Target, a DinB family protein from Saprospira: MSIITTAQYILEDLQTAIEQLSDEQFASPNSLINASVGQHSRHIIEFFQCLEEQTPEGSICYDLRQRKTEIETSTQAASLAIDGILAWLQTEPQEQSLQLLVDHSLAKEEQEKSPIQSSLHREIAFNVEHAIHHMAIFKISLKYAYPNIELAETFGLAPSTYRHQQRQS

Starting design, a 72-residue minibinder: SEEEEEAMRRLAEFVEKFVKKIEKLAKEGFTPYEIDMFMRVARYRLMAARRMGNEELIAIAEDALKYLRERQ

Co-folded model of the target and the binder:
Amino acid sequence: MSIITTAQYILEDLQTAIEQLSDEQFASPNSLINASVGQHSRHIIEFFQCLEEQTPEGSICYDLRQRKTEIETSTQAASLAIDGILAWLQTEPQEQSLQLLVDHSLAKEEQEKSPIQSSLHREIAFNVEHAIHHMAIFKISLKYAYPNIELAETFGLAPSTYRHQQRQS
Amino acid sequence: SEEEEEAMRRLAEFVEKFVKKIEKLAKEGFTPYEIDMFMRVARYRLMAARRMGNEELIAIAEDALKYLRERQ
């Protein structure tokens, strides 16, 4: 299974969960996850959108991603944004070199970003792990607040962790 | 080929879901952001349909783009 196919499954899991929520449920603050499900979902979506939009330029800076608050308050907007990312991934984007521009300094003043050598498929793999991380965080909130929610067995799980659990059942 | 047939089936399923979403949201109205996202999907689907040479899917994607452009 390719990293592109894995990303598609992860995003479909996210989309299915979002589509089970009202806008109010999606946007409601939750102290257990220190944010709303909408805010966590927006972070996932905007990172993927940033990668898609900036790849033609040959360099990626996630700090410069476009930000749209509608994604965290509207389940329809979030689901459509995911559809856009899925449509892109289904074109099977070709592996290509990218420079990753990262501001990793803890200094108070903003510093010039330094490049790190990367590639499109490496960044997709990063986005997959980033998505799994956020989904694992708010999975607990969803199960607690909405016990009847239908989440995929893979929801918030790395593929290797899922395979290990399958062997034990 | 079996690979081409599977790719065509997946594209057709995605286009069908996409049209249903447009129809549902047409009753409620679209925000500017929602229109932008629908346009993005339709452009990728048009590109895929053209690569396959599927005239029916090309027409569906072009019709969707025309519909959405009128609402910008």
């Amino acid at each position: 299974m390719s990293i592109i196919t894995t990303a598609q499954y992860i995003l479909e899991d996210l989309q299915t969960a979002i589509e089970q929520l009202s806008d109010e449920q999606f946007a409601s603050p939750n102290s257990l996850i220190n944010a709303s499900v909408g805010q966590h979902s927006r972070h996932i979506i905007e990172f993927f959108q940033c990668l898609e939009e900036q790849t033609p330029e040959g360099s990626i800076c996630y700090d410069l991603r476009q930000r749209k608050t509608e994604i965290e308050t509207s389940t329809q907007a979030a689901s459509l944004a995911i559809d856009g990312i899925l449509a892109w991934l289904q074109t099977e984007p070709q592996e290509q070199s990218l420079q990753l521009l990262v501001d990793h300094s803890l200094a108070k003043e903003e510093q010039e970003k330094s490049p790190i050598q990367s590639s499109l498929h490496r960044e997709i793999a990063f986005n997959v792990e980033h998505a799994i991380h956020h989904m694992a965080i708010f999975k607990i909130s969803l199960k607690y607040a909405y016990p009847n929610i239908e989440l995929a067995e893979t929801f918030g799980l790395a593929p290797s962790t899922y395979r290990h659990q399958q062997r034990q059942s | 080929s079996e690979e081409e047939e599977e790719a065509m089936r997946r594209l057709a399923e995605f286009v069908e879901k996409f049209v249903k979403k447009i129809e549902k949201l047409a009753k409620e109205g679209f925000t500017p952001y929602e229109i932008d996202m629908f346009m993005r999907v339709a452009r990728y689907r048009l590109m895929a349909a053209r690569r396959m040479g599927n005239e029916e899917l090309i027409a569906i994607a072009e019709d969707a783009l025309k519909y959405l452009r009128e609402r910008q």

The site is mostly helical. The target's Ala77, Leu80, Ala81, Gly84, Ala87 and Trp88 form a largely nonpolar strip, bordered by acidic residues such as Glu52, Glu53, Glu70 and Asp83. The binder lays its second helix along this strip, with further contacts from its first helix and the connecting loop. Every structure and binding outcome described here comes from computational prediction, not measurement. Each mutant is made from the best design so far, called the baseline, and compared with it.

## Val41→Arg

Val41, in the binder's second helix, rests against the target's Asp83. What does Val41→Arg do beside this acidic residue?

It brings a large predicted loss. The mutant cannot be placed on the target with confidence, so its contacts are unknown. Arginine is probably too long for this spot, whatever its charge might offer.

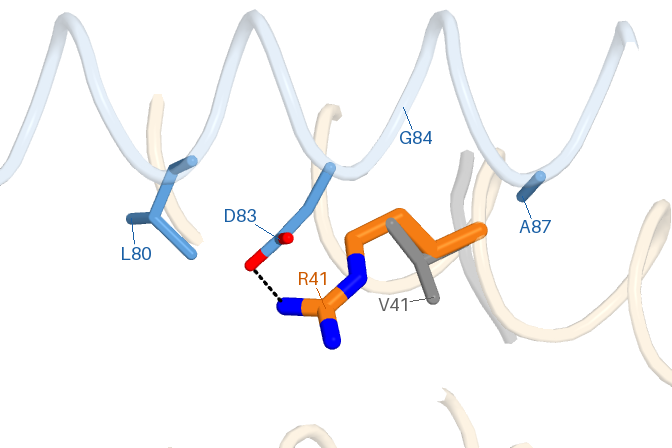
Val41→Arg with the target's Leu80, Asp83, Gly84 and Ala87, showing the old side chain in gray, the new one in orange and target residues in blue. Each close-up shows one of several predicted models, with close polar atoms joined by dashes; a bond that most other predictions lack is treated as absent in the text.

## Lys21→His

From the binder's first helix, Lys21 forms salt bridges with the target's Glu19 and Asp83 and a hydrogen bond to Ser79. How does Lys21→His fare?

This mutant comes out far behind in the prediction. His21 only grazes the target's Gln76, and the binder's Arg40 loses its packing against Glu52 and Gly84. Histidine, shorter and mostly uncharged, likely cannot replace lysine between the acidic residues.

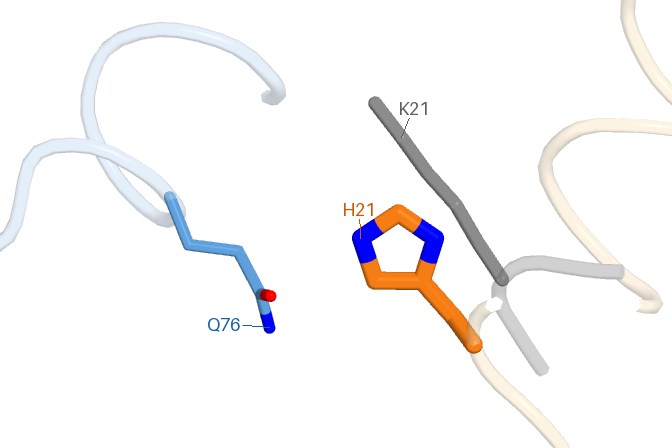
Lys21→His with the target's Gln76, the old binder superimposed on the new pose.

## Arg45→Gln

Arg45, in the binder's second helix, lies against the target's Ala87 and hydrogen-bonds to Gln90. What follows from Arg45→Gln?

Predicted binding is improved, and this mutant becomes the baseline. Gln45 has no lasting contact with the target, but other binder residues adjust: Phe14 gains contact with Asp83, Val41 meets Ala87, and Tyr33 hydrogen-bonds to the Ala77 backbone instead of Gln49. The binder's loop residue Thr31 lets go of Glu70. Removing the long arginine may let the helices settle more favorably.

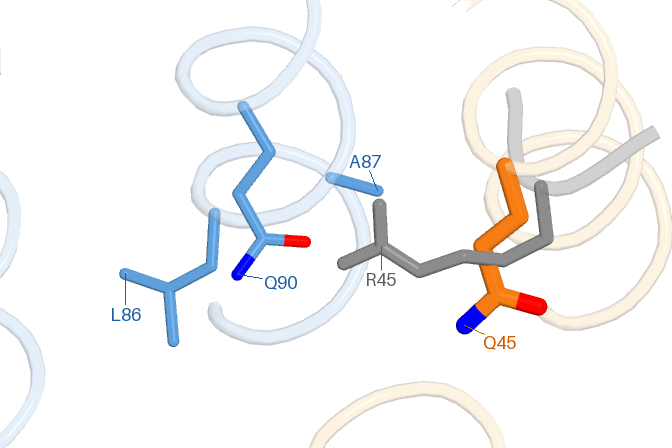
Arg45→Gln with the target's Leu86, Ala87 and Gln90.

## Leu11→Asn

Leu11, in the binder's first helix, only brushes the target's Gln90. What is the effect of Leu11→Asn?

The result is a predicted loss. Asn11 still brushes Gln90, while the binder's Arg10 meets the target's Tyr9 and Tyr33 loses its bond to Ala77. These contacts explain little; asparagine's poor fit to helices may be the cause.

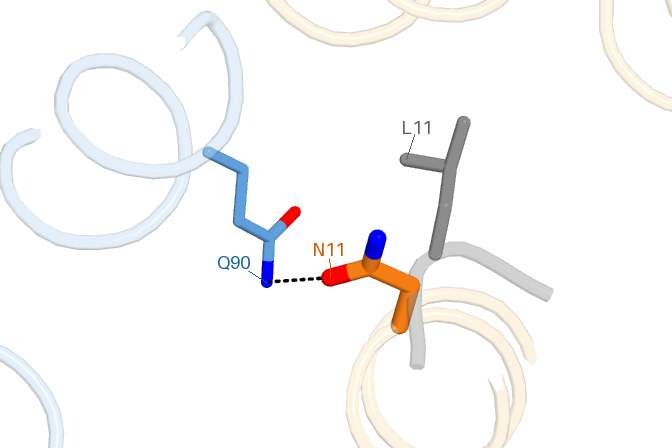
Leu11→Asn with the target's Gln90.

## Phe14→Tyr

Phe14, in the binder's first helix, covers the target's Asp83, Leu86, Ala87 and Gln90. What happens when Phe14→Tyr adds a hydroxyl?

Predicted binding is essentially unchanged, and the baseline stays. Tyr14 keeps Leu86 and Gln90 but trades Asp83 and Ala87 for packing and a hydrogen bond with the target's Glu12. The binder's Ala48 also meets Gln90. The gains and losses plausibly cancel.

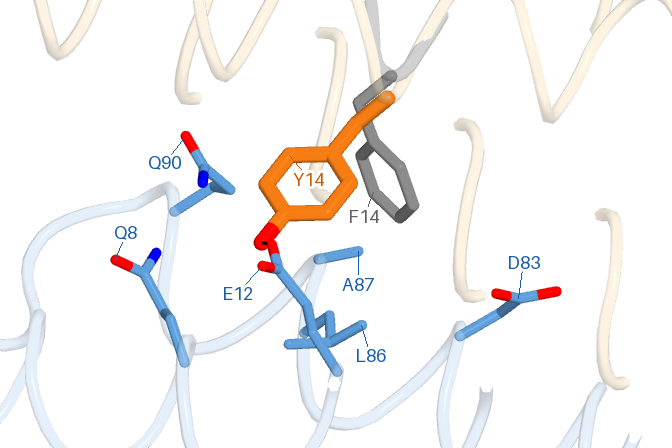
Phe14→Tyr with the target's Gln8, Glu12, Asp83, Leu86, Ala87 and Gln90.

## Val41→Ala

The binder's Val41 now touches the target's Asp83 and Ala87. How does the smaller side chain of Val41→Ala compare?

It comes out about level in the prediction and is not kept. Ala41 only skims Asp83, Gly84 and Ala87, while the binder's Thr31 regains Glu70 and Tyr33 switches its hydrogen bond back to Gln49. Valine's nonpolar packing seems to add little here.

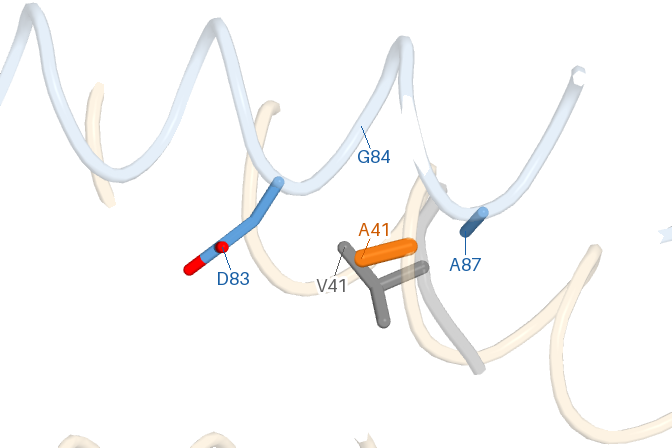
Val41→Ala with the target's Asp83, Gly84 and Ala87.

## Phe14→Gln

The binder's Phe14 ring spans the target's Asp83, Leu86, Ala87 and Gln90. What if Phe14→Gln puts a flexible polar side chain there?

There is no clear predicted gain or loss, so Phe14 stays. Gln14 contacts only Gln90, and the binder's Val41 loses Ala87. The ring's broad contact is apparently not essential.

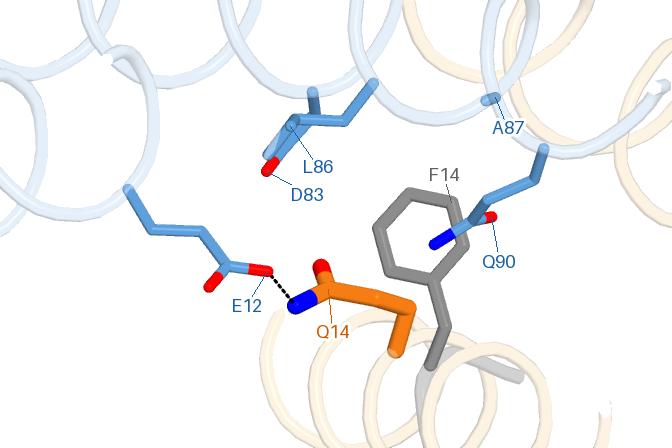
Phe14→Gln with the target's Glu12, Asp83, Leu86, Ala87 and Gln90.

## Tyr44→Leu

Tyr44, in the binder's second helix, sits against the target's Glu52, Ala87, Trp88 and Thr91 and hydrogen-bonds to Glu52. What does Tyr44→Leu do?

The mutation is predicted to destabilize the complex. Leu44 retains Ala87, Trp88 and Thr91 but misses Glu52. The binder's Arg40 also loses its salt bridge to Glu53, and Val41 loses Ala87. Leucine probably lacks the reach and flat face needed to fill this space.

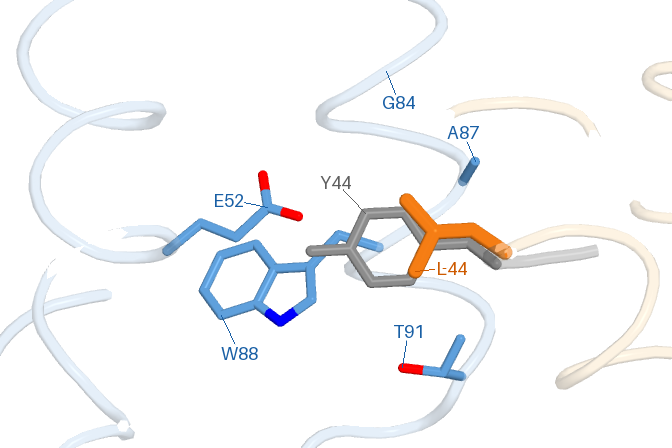
Tyr44→Leu with the target's Glu52, Gly84, Ala87, Trp88 and Thr91.

## Phe14→Leu

Phe14→Leu replaces the binder's ring over the target's Asp83, Leu86, Ala87 and Gln90 with a smaller nonpolar group. Where does this mutant land?

It comes out behind in the prediction. Leu14 keeps only Gln90. So does the tolerated glutamine, which means the lost contacts alone do not explain the result.

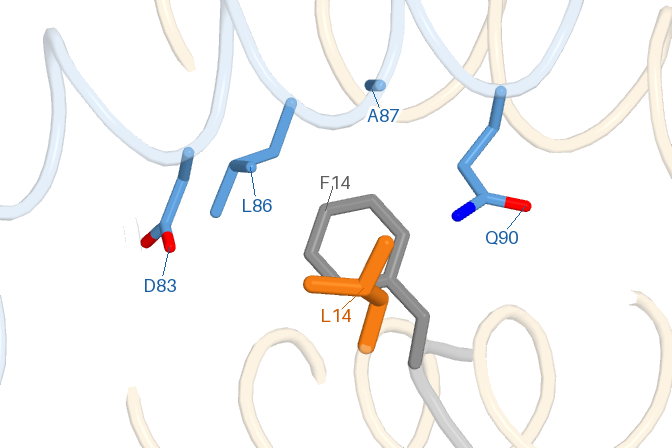
Phe14→Leu with the target's Asp83, Leu86, Ala87 and Gln90.

## Val41→Thr

The binder's Val41 contacts the target's Asp83 and Ala87. What happens when Val41→Thr keeps the shape but swaps a methyl for a hydroxyl?

This is a predicted gain, and the new baseline carries Val41→Thr/Arg45→Gln. Thr41 stays against Ala87 and hydrogen-bonds to the target's Gly84 backbone. Elsewhere in the binder, Thr31 regains Glu70, Tyr33 bonds to Gln49 rather than Ala77, and Phe14 leaves Gln90.

Glycine leaves its backbone accessible to a short polar side chain. The new bond is the likeliest reason for the gain, since alanine at position 41 produces the same Thr31 and Tyr33 changes without benefit.

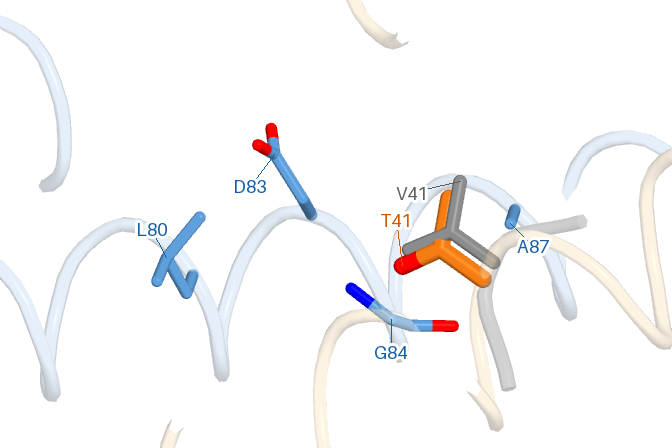
Val41→Thr with the target's Leu80, Asp83, Gly84 and Ala87.

## Leu11→Arg

The binder's Leu11 makes only glancing contact with the target's Gln90. How does Leu11→Arg fare?

Predicted binding is about the same, and leucine stays. Arg11 just reaches the target's Glu92, and the binder's Arg10 meets Tyr9. Arginine, like leucine and unlike asparagine, favors helices, which suggests this position matters more to the binder's fold than to the interface.

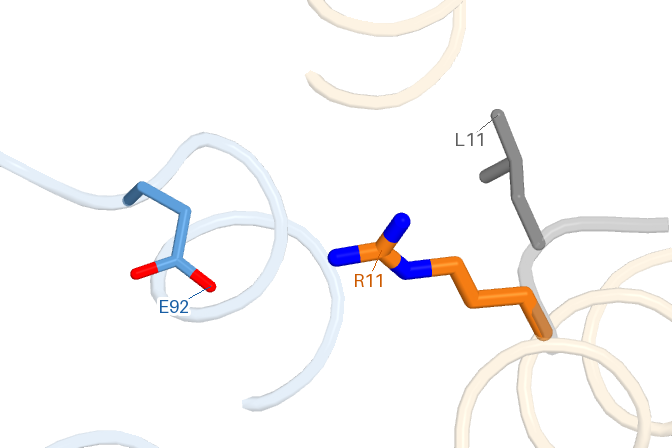
Leu11→Arg with the target's Glu92, the old binder superimposed on the new pose.

## Met37→Tyr

Met37, in the binder's second helix, lies on the target's Leu80 and Ala81. What comes of Met37→Tyr?

Predicted binding is reduced. Tyr37 touches the same residues and the binder's Phe14 regains Gln90, but Thr31 loses Glu70 and Tyr33 loses Gln49. A rigid ring may fit this nonpolar surface less well than flexible methionine.

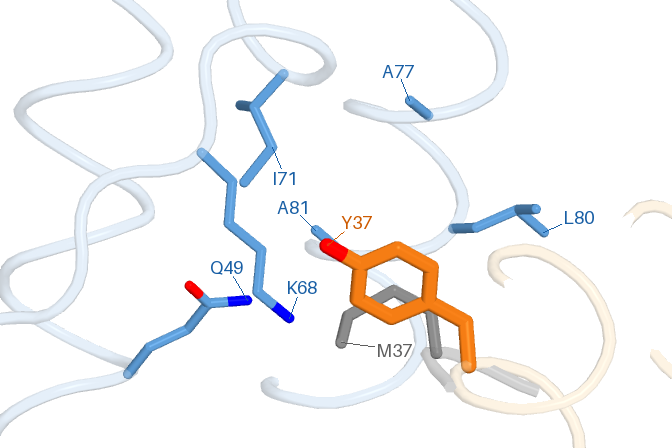
Met37→Tyr with the target's Gln49, Lys68, Ile71, Ala77, Leu80 and Ala81.

## Phe14→Ile

In this baseline, the binder's Phe14 rests on the target's Asp83, Leu86 and Ala87. What does Phe14→Ile change?

It gives a predicted loss. Ile14 merely grazes Gln90, the binder's Thr31 leaves Glu70, and Tyr33 moves its hydrogen bond from Gln49 to Ala77. Together with leucine, this suggests that branched aliphatic side chains suit the position less well than rings or glutamine.

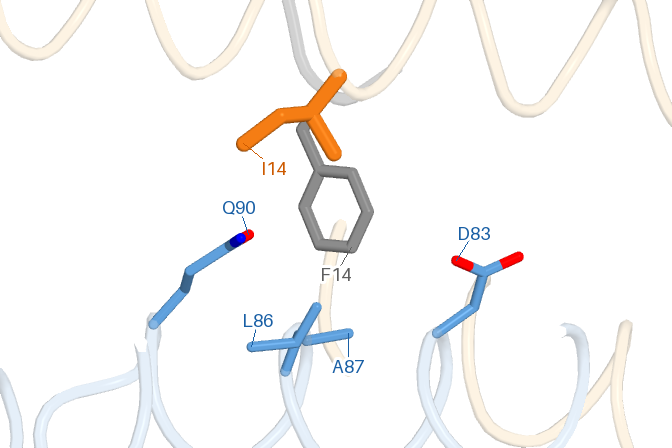
Phe14→Ile with the target's Asp83, Leu86, Ala87 and Gln90.

## Tyr44→Phe

The binder's Tyr44 hydrogen-bonds to the target's Glu52 and lies against it, Ala87, Trp88 and Thr91. What happens when Tyr44→Phe removes the hydroxyl?

The prediction hardly moves, and tyrosine stays. Phe44 keeps all the packing partners. The binder's Phe14 and Ala48 gain Gln90 and Thr91, respectively, while Thr31 leaves Glu70 and Tyr33 bonds to Ala77 instead of Gln49. Given the loss with leucine, the ring appears to matter more than the hydroxyl.

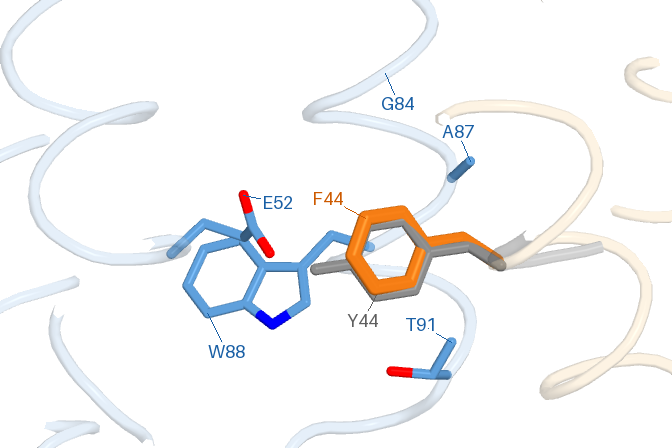
Tyr44→Phe with the target's Glu52, Gly84, Ala87, Trp88 and Thr91.

## Tyr33→Phe

Tyr33, early in the binder's second helix, nestles among the target's Lys68, Glu70, Ile71, Ala77 and Ala81 and hydrogen-bonds to Gln49. How does Tyr33→Phe compare?

It roughly ties with the baseline in the prediction and is not adopted. Phe33 loses Gln49 and Ala81 but keeps the rest. The target's Glu70 parts from the binder's Thr31 and also from the like-charged Glu34, so reduced repulsion may offset the lost bonds.

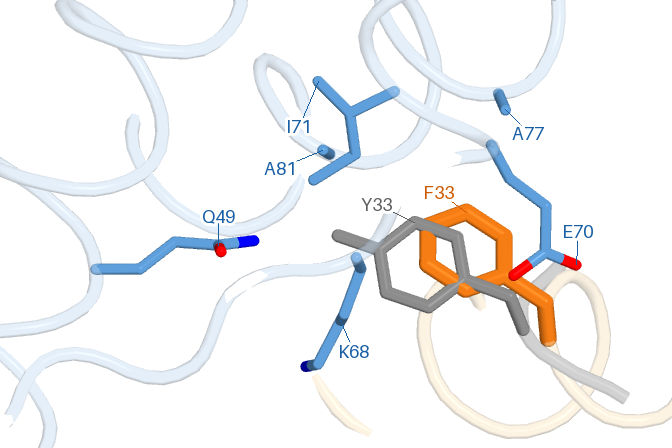
Tyr33→Phe with the target's Gln49, Lys68, Glu70, Ile71, Ala77 and Ala81.

## Arg40→Asn

Arg40, in the binder's second helix, forms salt bridges with the target's Glu52 and Glu53 and touches Gly84. What is the effect of Arg40→Asn?

Predicted binding is practically unchanged, and arginine stays. Asn40 only skims Glu52 and Gly84. The binder's Phe14 gains Gln90 and Thr41 gains Asp83, while Thr31 loses Glu70 and Tyr33 shifts its bond from Gln49 to Ala77. The salt bridges may be worth little because water competes for the charges, or the new packing may compensate.

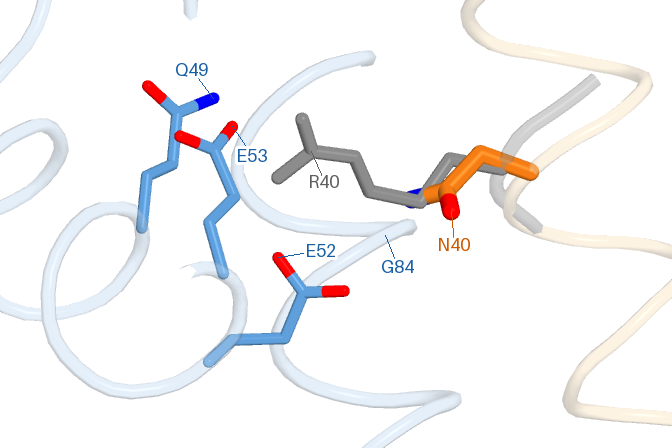
Arg40→Asn with the target's Gln49, Glu52, Glu53 and Gly84.

## Phe38→Tyr

Phe38, in the binder's second helix, presses against the target's Leu80. What does Phe38→Tyr do?

The mutant comes out behind in the prediction. Tyr38 still meets Leu80, so the contacts give no explanation. One possibility is that the hydroxyl is partly buried without a partner.

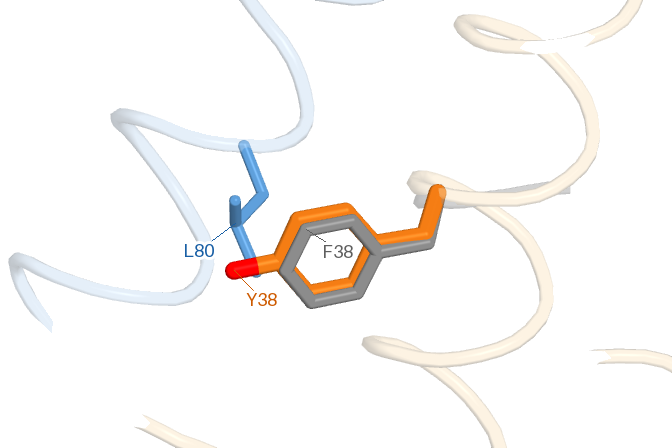
Phe38→Tyr with the target's Leu80.

## What the target wants

The best design carries Val41→Thr/Arg45→Gln and comes out far ahead of the start in the prediction.

Its sequence: SEEEEEAMRRLAEFVEKFVKKIEKLAKEGFTPYEIDMFMRTARYQLMAARRMGNEELIAIAEDALKYLRERQ

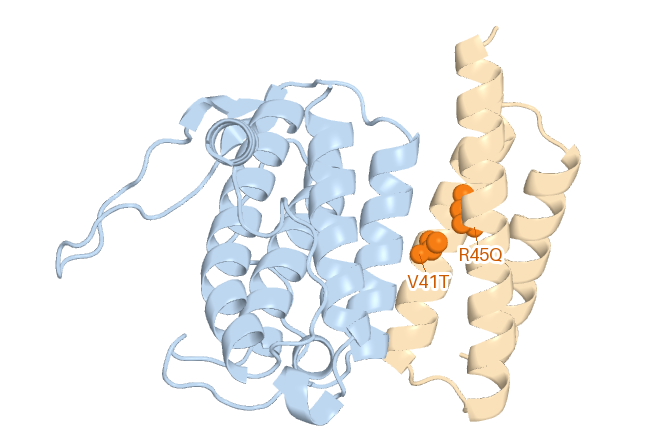
The whole final complex, with the target in pale blue, the binder in pale orange and the side chains that differ from the start as orange spheres.

The predictions favor a binder helix that fits closely along the target's nonpolar strip. Aromatic rings at binder positions 33 and 44 hold its ends, and either hydroxyl appears dispensable. Between them, Met37 and Phe38 cover the target's Leu80, and position 41 does best with threonine, small enough to fit and able to bond to the Gly84 backbone. Glutamine is preferred to arginine at 45.

On the binder's first helix, the predictions favor a long, positive side chain at 21, where lysine pairs with the target's Asp83. By contrast, the salt bridges of Arg40 on the second helix seem optional. Position 14 accepts phenylalanine, tyrosine or glutamine, and position 11 accepts the helix formers leucine and arginine.

The predictions argue most strongly against arginine at 41 and histidine at 21. They also disfavor tyrosine at 37 or 38, leucine at 44, leucine or isoleucine at 14, and asparagine at 11.